The target is an FeS cluster biogenesis domain-containing protein from Gammaproteobacteria. The site of interest spans several strands, neighbouring helices and an acidic loop.

Target sequence: MITVSPAAAEQIRKSAEETDAEGMCLRVAARVTPDEALDYGMGFDDPRDDDLRNTSEGIDIVVAPSSADLLHGTHIDYVQLETGEYNFIFQNPNDPAQKPIKE

Starting nanobody: QVQLVESGGGLVQPGGRLRLSCAASGFTLFFPSLQWYRQSPGTERELVAAIDFIGFGEDYGDSVKGRFTISRDNAKTTVYLEMNSLKPEDTATYYCSARRGRNRYWGRGTQVTVSS

Here is the predicted structure of the unmutated complex.
């Protein structure tokens, strides 16, 4: 199950409008890189029969079986980085390079 | 925006091999799916292979299954088509295509000619 924050959902909906993808599913994927980190990707796509699917903040999210174990429990947020730029972050307990977010 | 540049086409003998490349740029946050199509003069464009940049699997046209392999370079936004056991029937212009949302983009194509 993948979740998105309200801020992420708003930016995702805006991007869907800009790319003529309103009403499409958000496909989220991950791959293991040669250095054993995770590489993430998102895109708008049609659902497929073998996708894992859930809805978060009104966003229909699909994940292929090949990515499902890598992405389980991932939370997607849209935040301002230290550079001042806004970007999506993938908070993923399955990513060896990540630690749980702490306050 | 998405930009697609094909390369690697050429003249090859039957039974030969070629590797086509498609350099895709202009995606940052929302990745397109990528496909190879081909077209011979007087025919309709046909799907050859498809790969999802976001990790979804691969698909192939029936006439190329077992002979062609689509793959992606993890270090770069390049998609490859490895073509083995080439036949004269594979002679065509090969096009890279991307779908982002409901919009579809095409490269200019690269010519593959399989002939003695």
């Amino acid at each position: 199950m993948i979740t998105v924050s309200p801020a992420a959902a708003e930016q995702i909906r805006k991007s869907a409008e800009e790319t003529d993808a309103e009403g499409m599913c958000l496909r989220v994927a991950a791959r293991v890189t040669p250095d054993e980190a995770l590489d993430y990707g998102m895109g708008f796509d049609d659902p497929r029969d073998d996708d894992l699917r859930n809805t978060s903040e009104g966003i229909d999210i699909v994940v292929a079986p090949s990515s499902a174990d890598l992405l389980h429990g991932t939370h997607i947020d849209y935040v301002q980085l230290e550079t001042g730029e806004y970007n999506f972050i993938f908070q993923n307990p399955n990513d060896p390079a990540q630690k749980p977010i702490k306050e | 925006q998405v930009q697609l540049v094909e390369s690697g086409g050429g003249l090859v003998q039957p039974g030969g091999r070629l590797r086509l490349s498609c350099a895709a740029s202009g995606f940052t946050l929302f990745f397109p799916s990528l496909q190879w199509y081909r077209q011979s003069p007087g025919t309709e464009r046909e799907l050859v292979a498809a790969i999802d940049f976001i990790g979804f699997g691969e698909d192939y046209g029936d006439s190329v299954k077992g002979r062609f392999t689509i793959s992606r370079d993890n270090a770069k936004t390049t998609v490859y088509l490895e073509m083995n056991s080439l036949k004269p029937e594979d002679t065509a212009t090969y096009y890279c295509s991307a779908r982002r949302g409901r919009n579809r983009y095409w490269g200019r194509g690269t010519q593959v000619t399989v002939s003695s």

Residues are numbered sequentially along each chain, without an antibody numbering scheme. All structures and binding effects here come from computer prediction, not laboratory measurement. Each round makes substitutions in the parent sequence, the best binder so far. The starting nanobody has no reliably modelled position on the target.

Does the version with Ile54Thr and Arg100Leu show improved binding? Yes, predicted binding improves, and this becomes the parent sequence. The binder now settles into a defined pose, with Thr54 in CDR2 against target Ala29 and Leu100 in CDR3 against target Thr19. A smaller residue and an uncharged one may fit these compact partners better, though their contributions cannot be separated.

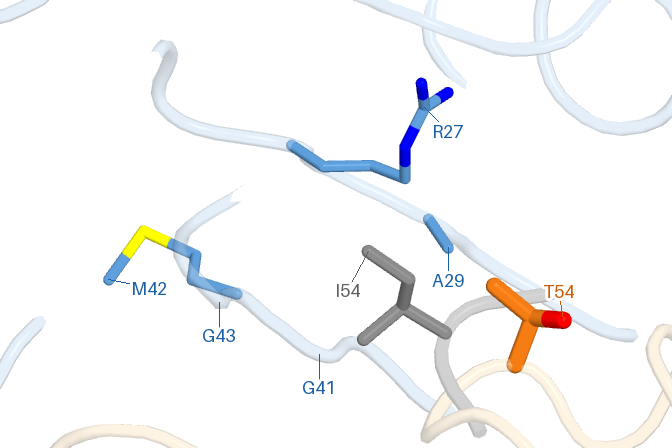
Ile54Thr near target Arg27, Ala29 and Met42, with the old side chain gray, the new one orange and target residues blue. Here and below, any dashes link polar atoms that lie close in one sampled model; the text counts only contacts that most of the models share.

Are Leu29Ser and Gly101Pro expected to increase affinity? No; a decrease is expected, and the pose becomes uncertain. In the parent, CDR1's Leu29 rests on target Gln11, Asn87 and Phe88, while CDR3's Gly101 grazes target Thr19, Ala21, Met24 and Phe44. Serine offers less packing surface, and proline may restrict a bend that glycine allows.

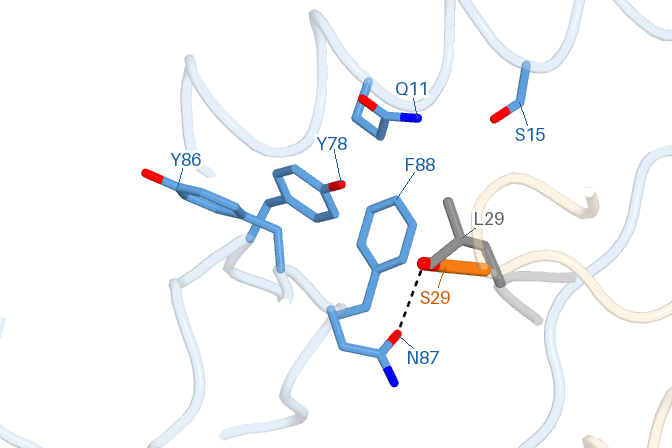
Leu29Ser beside target Gln11, Asn87 and Phe88.

Is binding impaired by Leu100Lys, Arg102Gly and Asn103His in CDR3? Yes, severely in the prediction, with no dependable pose remaining. The parent's Leu100 and Asn103 both lean on target Thr19. Arg102 pairs its backbone with that threonine, hydrogen-bonds to the backbone of target Asp20 and Glu22, and lies against Asp20 and Met24. Glycine has no side chain to reach those carbonyls, a plausible part of the loss.

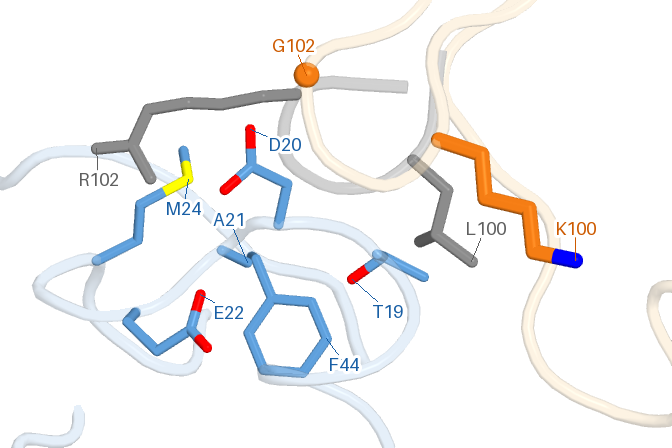
Arg102Gly and Leu100Lys, laid onto the parent's pose, near target Thr19, Asp20 and Glu22.

Compared with the parent sequence, do Phe53Leu and Arg102Tyr improve binding? No, predicted binding declines sharply, and the binder cannot be placed reliably. The parent's Phe53, in CDR2, covers target Arg27, Gly41, Met42 and Gly43, where the glycines leave room for a ring. Leucine is smaller, but the likelier cost is at 102, where tyrosine lacks arginine's charge and multiple hydrogen-bond donors.

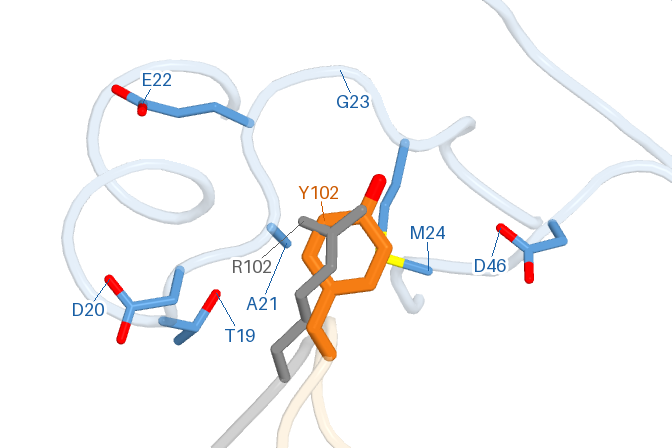
Arg102Tyr beside target Asp20, Glu22 and Met24.

Should Thr28Ile, Phe56Leu and Arg102Val raise affinity? No; a large decrease is expected, without a settled pose. In the parent, CDR1's Thr28 has no lasting contact, and CDR2's Phe56 only brushes target Ala30, Arg31 and Ser66. Suspicion therefore falls on Val102, too short and nonpolar to replace arginine's bonds to the acidic loop.

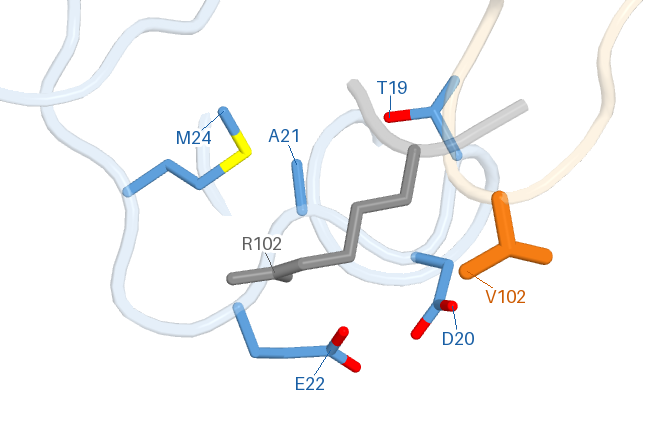
Arg102Val, laid onto the parent's pose, near target Asp20, Glu22 and Met24.

Do Leu100Asn and Arg102Phe impair binding? Yes, the model predicts a heavy loss and finds no clear placement. Asparagine puts a polar group where leucine meets target Thr19. Phenylalanine could in principle cover target Met24, but its ring donates no hydrogen bonds, so bulk alone seems insufficient at 102.

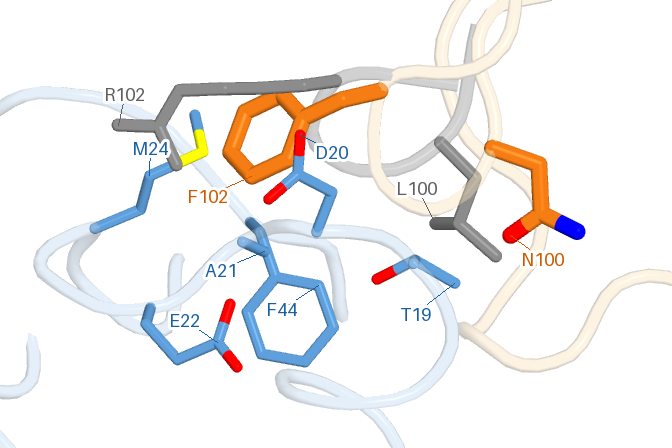
Arg102Phe and Leu100Asn, laid onto the parent's pose, near target Thr19, Asp20 and Met24.

Does the Thr28Ile, Thr54Gln and Gly101Asp version bind better? No, computed binding declines and the pose is unresolved. Glutamine is longer than the threonine touching target Ala29. Aspartate at 101 adds bulk and negative charge near target Glu18 and Asp20. Either could interfere, whereas Thr28 has no steady contact to lose.

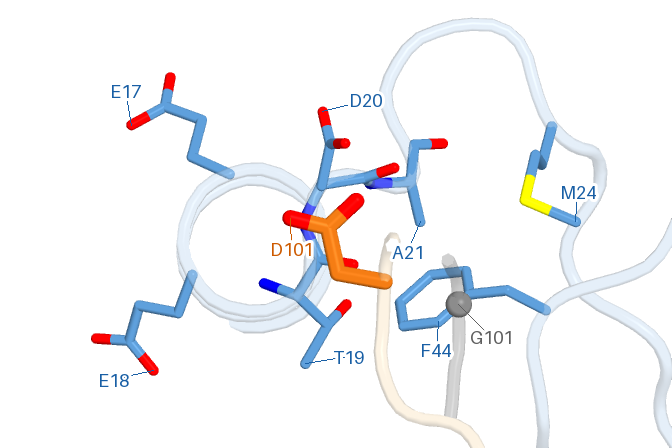
Gly101Asp, laid onto the parent's pose, near target Glu18, Thr19 and Asp20.

Are Phe30Leu and Arg102His expected to strengthen binding? No; weaker binding is expected, with the placement in doubt. The parent's Phe30, in CDR1, fills a largely hydrophobic pocket formed by target Ile12, Ser15, Leu26, Met42, Phe44 and Phe88. Leucine would fill less of it, while histidine, shorter than arginine and mostly neutral, probably holds the acidic loop less well.

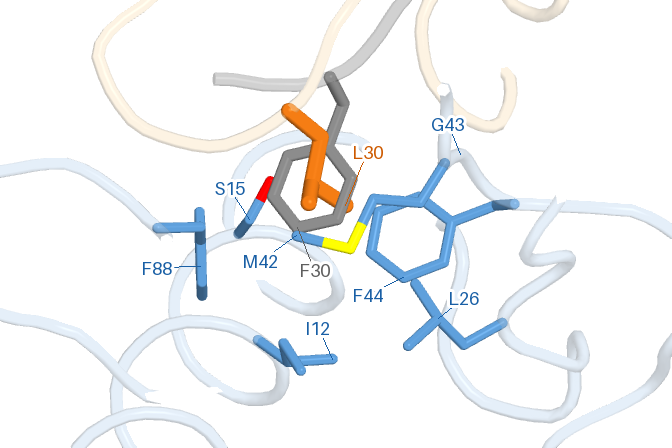
Phe30Leu among target Ile12, Leu26, Met42, Phe44 and Phe88.

Is binding harmed by Phe30Trp, Phe53Leu and Asn103Gly? Yes, it is predicted to weaken, and no trustworthy pose emerges. Tryptophan may be too large for the pocket that holds Phe30. However, the ring at 53 and the side chain at 103 that meets target Thr19 are removed too, so the cause remains open.

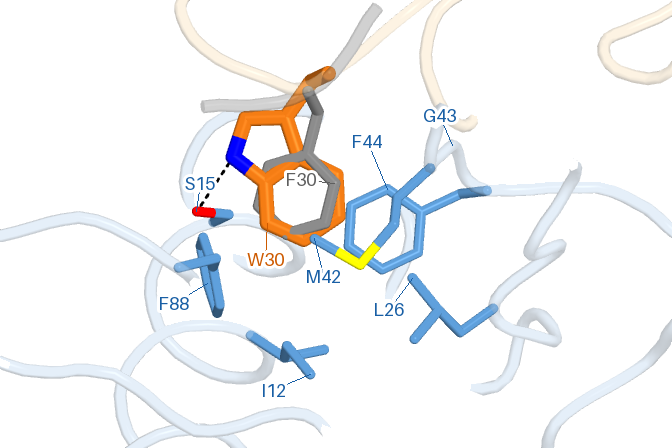
Phe30Trp among target Ile12, Leu26, Met42, Phe44 and Phe88.

Do Phe30Leu, Phe53Ile and Asn103Arg improve on the parent sequence? No, predicted binding is on a par, and the parent stays. Leu30 retains only target Met42 and Phe44, and Ile53 only target Arg27 and Met42. Arg103 still meets target Thr19, and Thr54 gains contact with target Arg27. Positive charge near the acidic loop may offset the lost packing. Since Leu30 is tolerated here, His102 looks the likelier problem in their earlier pairing.

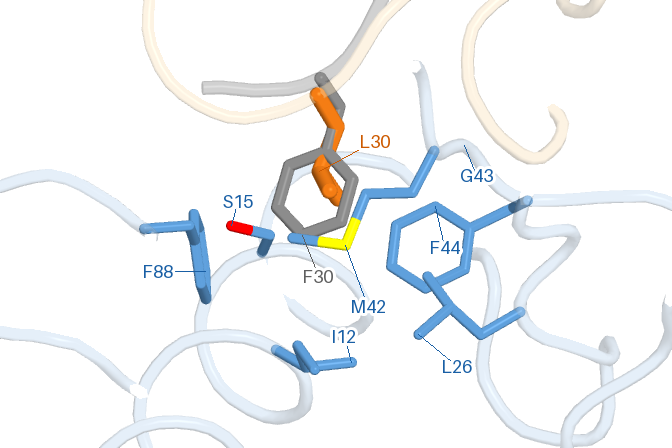
Phe30Leu in the pocket lined by target Met42, Phe44 and Phe88.

Is higher affinity expected from Phe56His and Gly101Asp? No; a steep drop is expected, and the binder loses its defined position. Both parent residues touch the target only lightly, so lost contacts explain little. Aspartate may again be crowded or repelled beside the acidic loop, although the more polar ring at 56 could contribute.

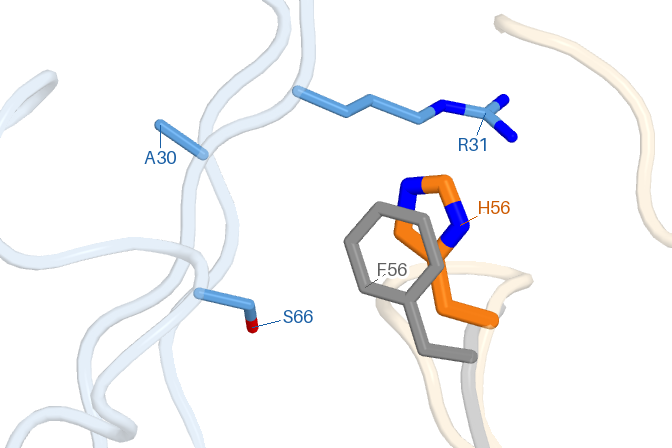
Phe56His, laid onto the parent's pose, near target Ala30, Arg31 and Ser66.

Is binding impaired by Leu29Tyr and Arg104Gln? Not at all; it is predicted to be enhanced, and both substitutions are carried forward. Tyr29 gives up leucine's contact with target Gln11 but keeps Asn87 and Phe88. It also rests on target Tyr78 and hydrogen-bonds to that residue and to the backbone of Tyr86. Position 104 in CDR3 makes no steady contact either way, so tyrosine is the more apparent source of the gain.

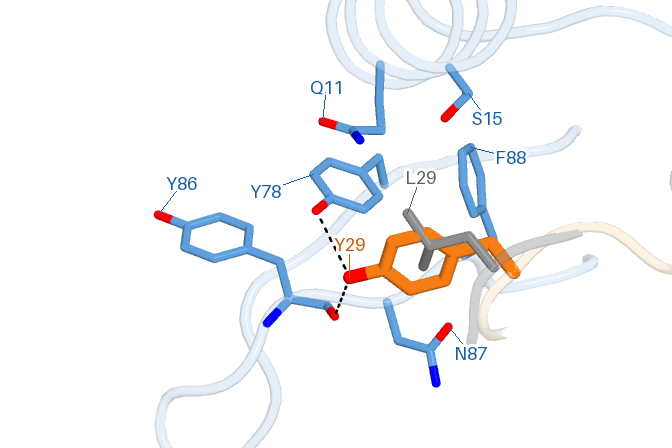
Leu29Tyr beside target Tyr78, Tyr86, Asn87 and Phe88.

Does the version with Tyr29Asp, Phe53Leu and Asn103Arg have improved binding? Yes, modelled binding improves, giving a new parent sequence. Asp29 loses tyrosine's hydrogen bonds and touches only target Phe88. Leu53 keeps just target Arg27 and Gly43, and Phe56 leaves target Ser66. Arg103, however, preserves asparagine's contact with target Thr19 and hydrogen bond to the Glu18 backbone, while adding a salt bridge to Asp20. That charge pair may outweigh the losses.

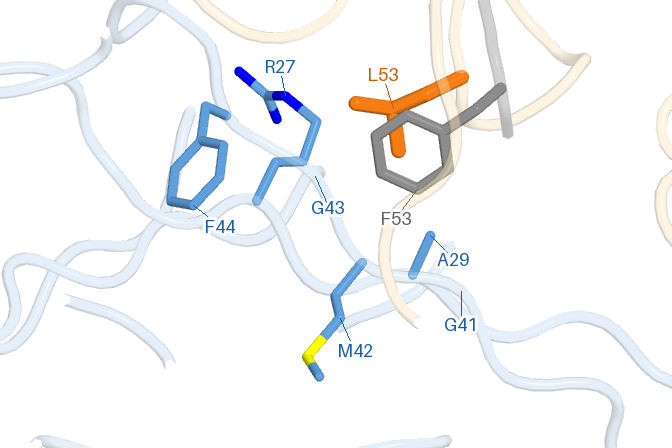
Phe53Leu over target Arg27, Gly41, Met42 and Gly43.

Are Phe31Ile and Gly57Arg expected to increase affinity? Yes, an increase is expected, and both join the parent sequence. Like phenylalanine, Ile31 in CDR1 sits on target Gly41 and pairs backbones with Met42; its branched shape may favor this strand-like arrangement. In CDR2, Arg57 reaches target Arg48 where glycine has no steady partner, and Phe56 regains target Ser66. Yet the two arginines share a charge, as do binder Asp52 and the newly close target Asp45, so the contacts explain the gain only partly.

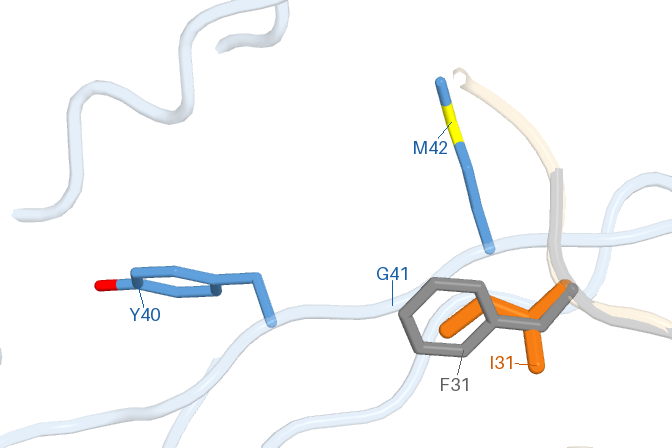
Phe31Ile beside target Tyr40, Gly41 and Met42.

Do Asp29Ala, Pro32Leu and Gly55Glu impair binding? Yes, predicted binding falls, and the pose shifts. Binder Ala29 still touches target Phe88. Leu32 in CDR1 meets target Gly43 and Phe44, where proline has no steady contact. Glu55 in CDR2 forms a salt bridge with target Arg48, whereas glycine merely skims target Arg31. Binder Phe27 and Thr54 also gain packing, and Asp52 moves away from target Asp45. But Ile31 loses target Gly41 and its backbone bond to Met42, which seems to matter more.

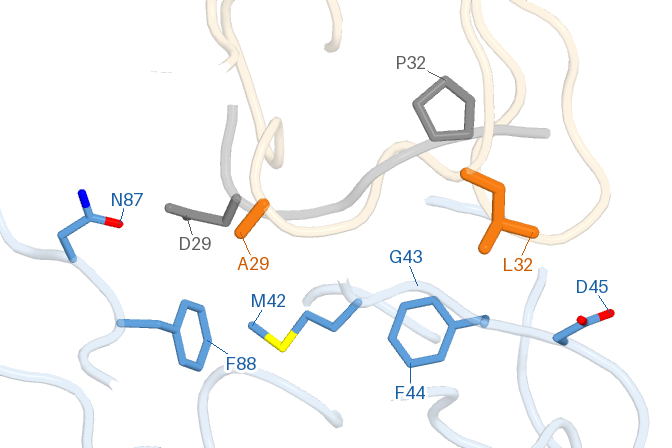
Asp29Ala and Pro32Leu near target Gly43, Phe44 and Phe88.

Compared with the parent sequence, do Pro32Leu and Leu53Ile improve binding? No, predicted binding declines greatly. Leu32 touches target Asp45, and Arg103 adds packing on target Asp20. Ile53 keeps target Arg27 and Met42 but loses Gly43, as does Phe30. Again Ile31 parts from target Gly41 and Met42. Both Leu32 variants break this backbone pairing, suggesting that proline holds CDR1 in the shape it requires.

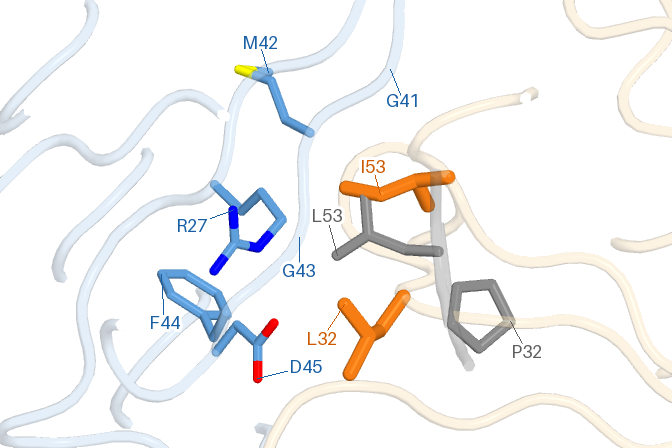
Leu53Ile and Pro32Leu near target Arg27, Met42, Gly43 and Asp45.

The best design overall comes from the Phe31Ile and Gly57Arg round. It is predicted to bind far better than the start, with moderate confidence in its interface, and it carries Leu29Asp, Phe31Ile, Phe53Leu, Ile54Thr, Gly57Arg, Arg100Leu, Asn103Arg and Arg104Gln.

Final nanobody: QVQLVESGGGLVQPGGRLRLSCAASGFTDFIPSLQWYRQSPGTERELVAAIDLTGFREDYGDSVKGRFTISRDNAKTTVYLEMNSLKPEDTATYYCSARLGRRQYWGRGTQVTVSS

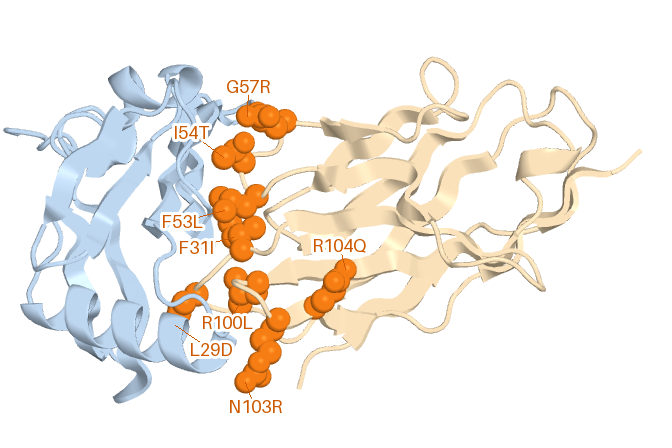
The final complex, with the target pale blue, the binder pale orange and side chains that differ from the start as orange spheres.

The predictions favor a binder that holds both the target's hydrophobic pocket and its acidic loop. In CDR1, Phe30 fills the pocket, Ile31 pairs backbones with target Met42, and Pro32 appears to support that pairing. Position 29 is more permissive, accepting tyrosine or aspartate beside target Phe88. In CDR2, the preference is for a hydrophobic residue at 53 and compact Thr54 by target Arg27 and Ala29, while binder Asp52 forms a salt bridge with target Arg48. In CDR3, Leu100 covers target Thr19, Arg102 bonds to the loop's backbone, and Arg103 pairs with target Asp20.

Although no substitution is tested alone, the predictions argue against replacing Arg102, putting aspartate or proline at 101, enlarging Phe30 to tryptophan, or gaining side-chain contacts at the expense of the backbone bond to target Met42.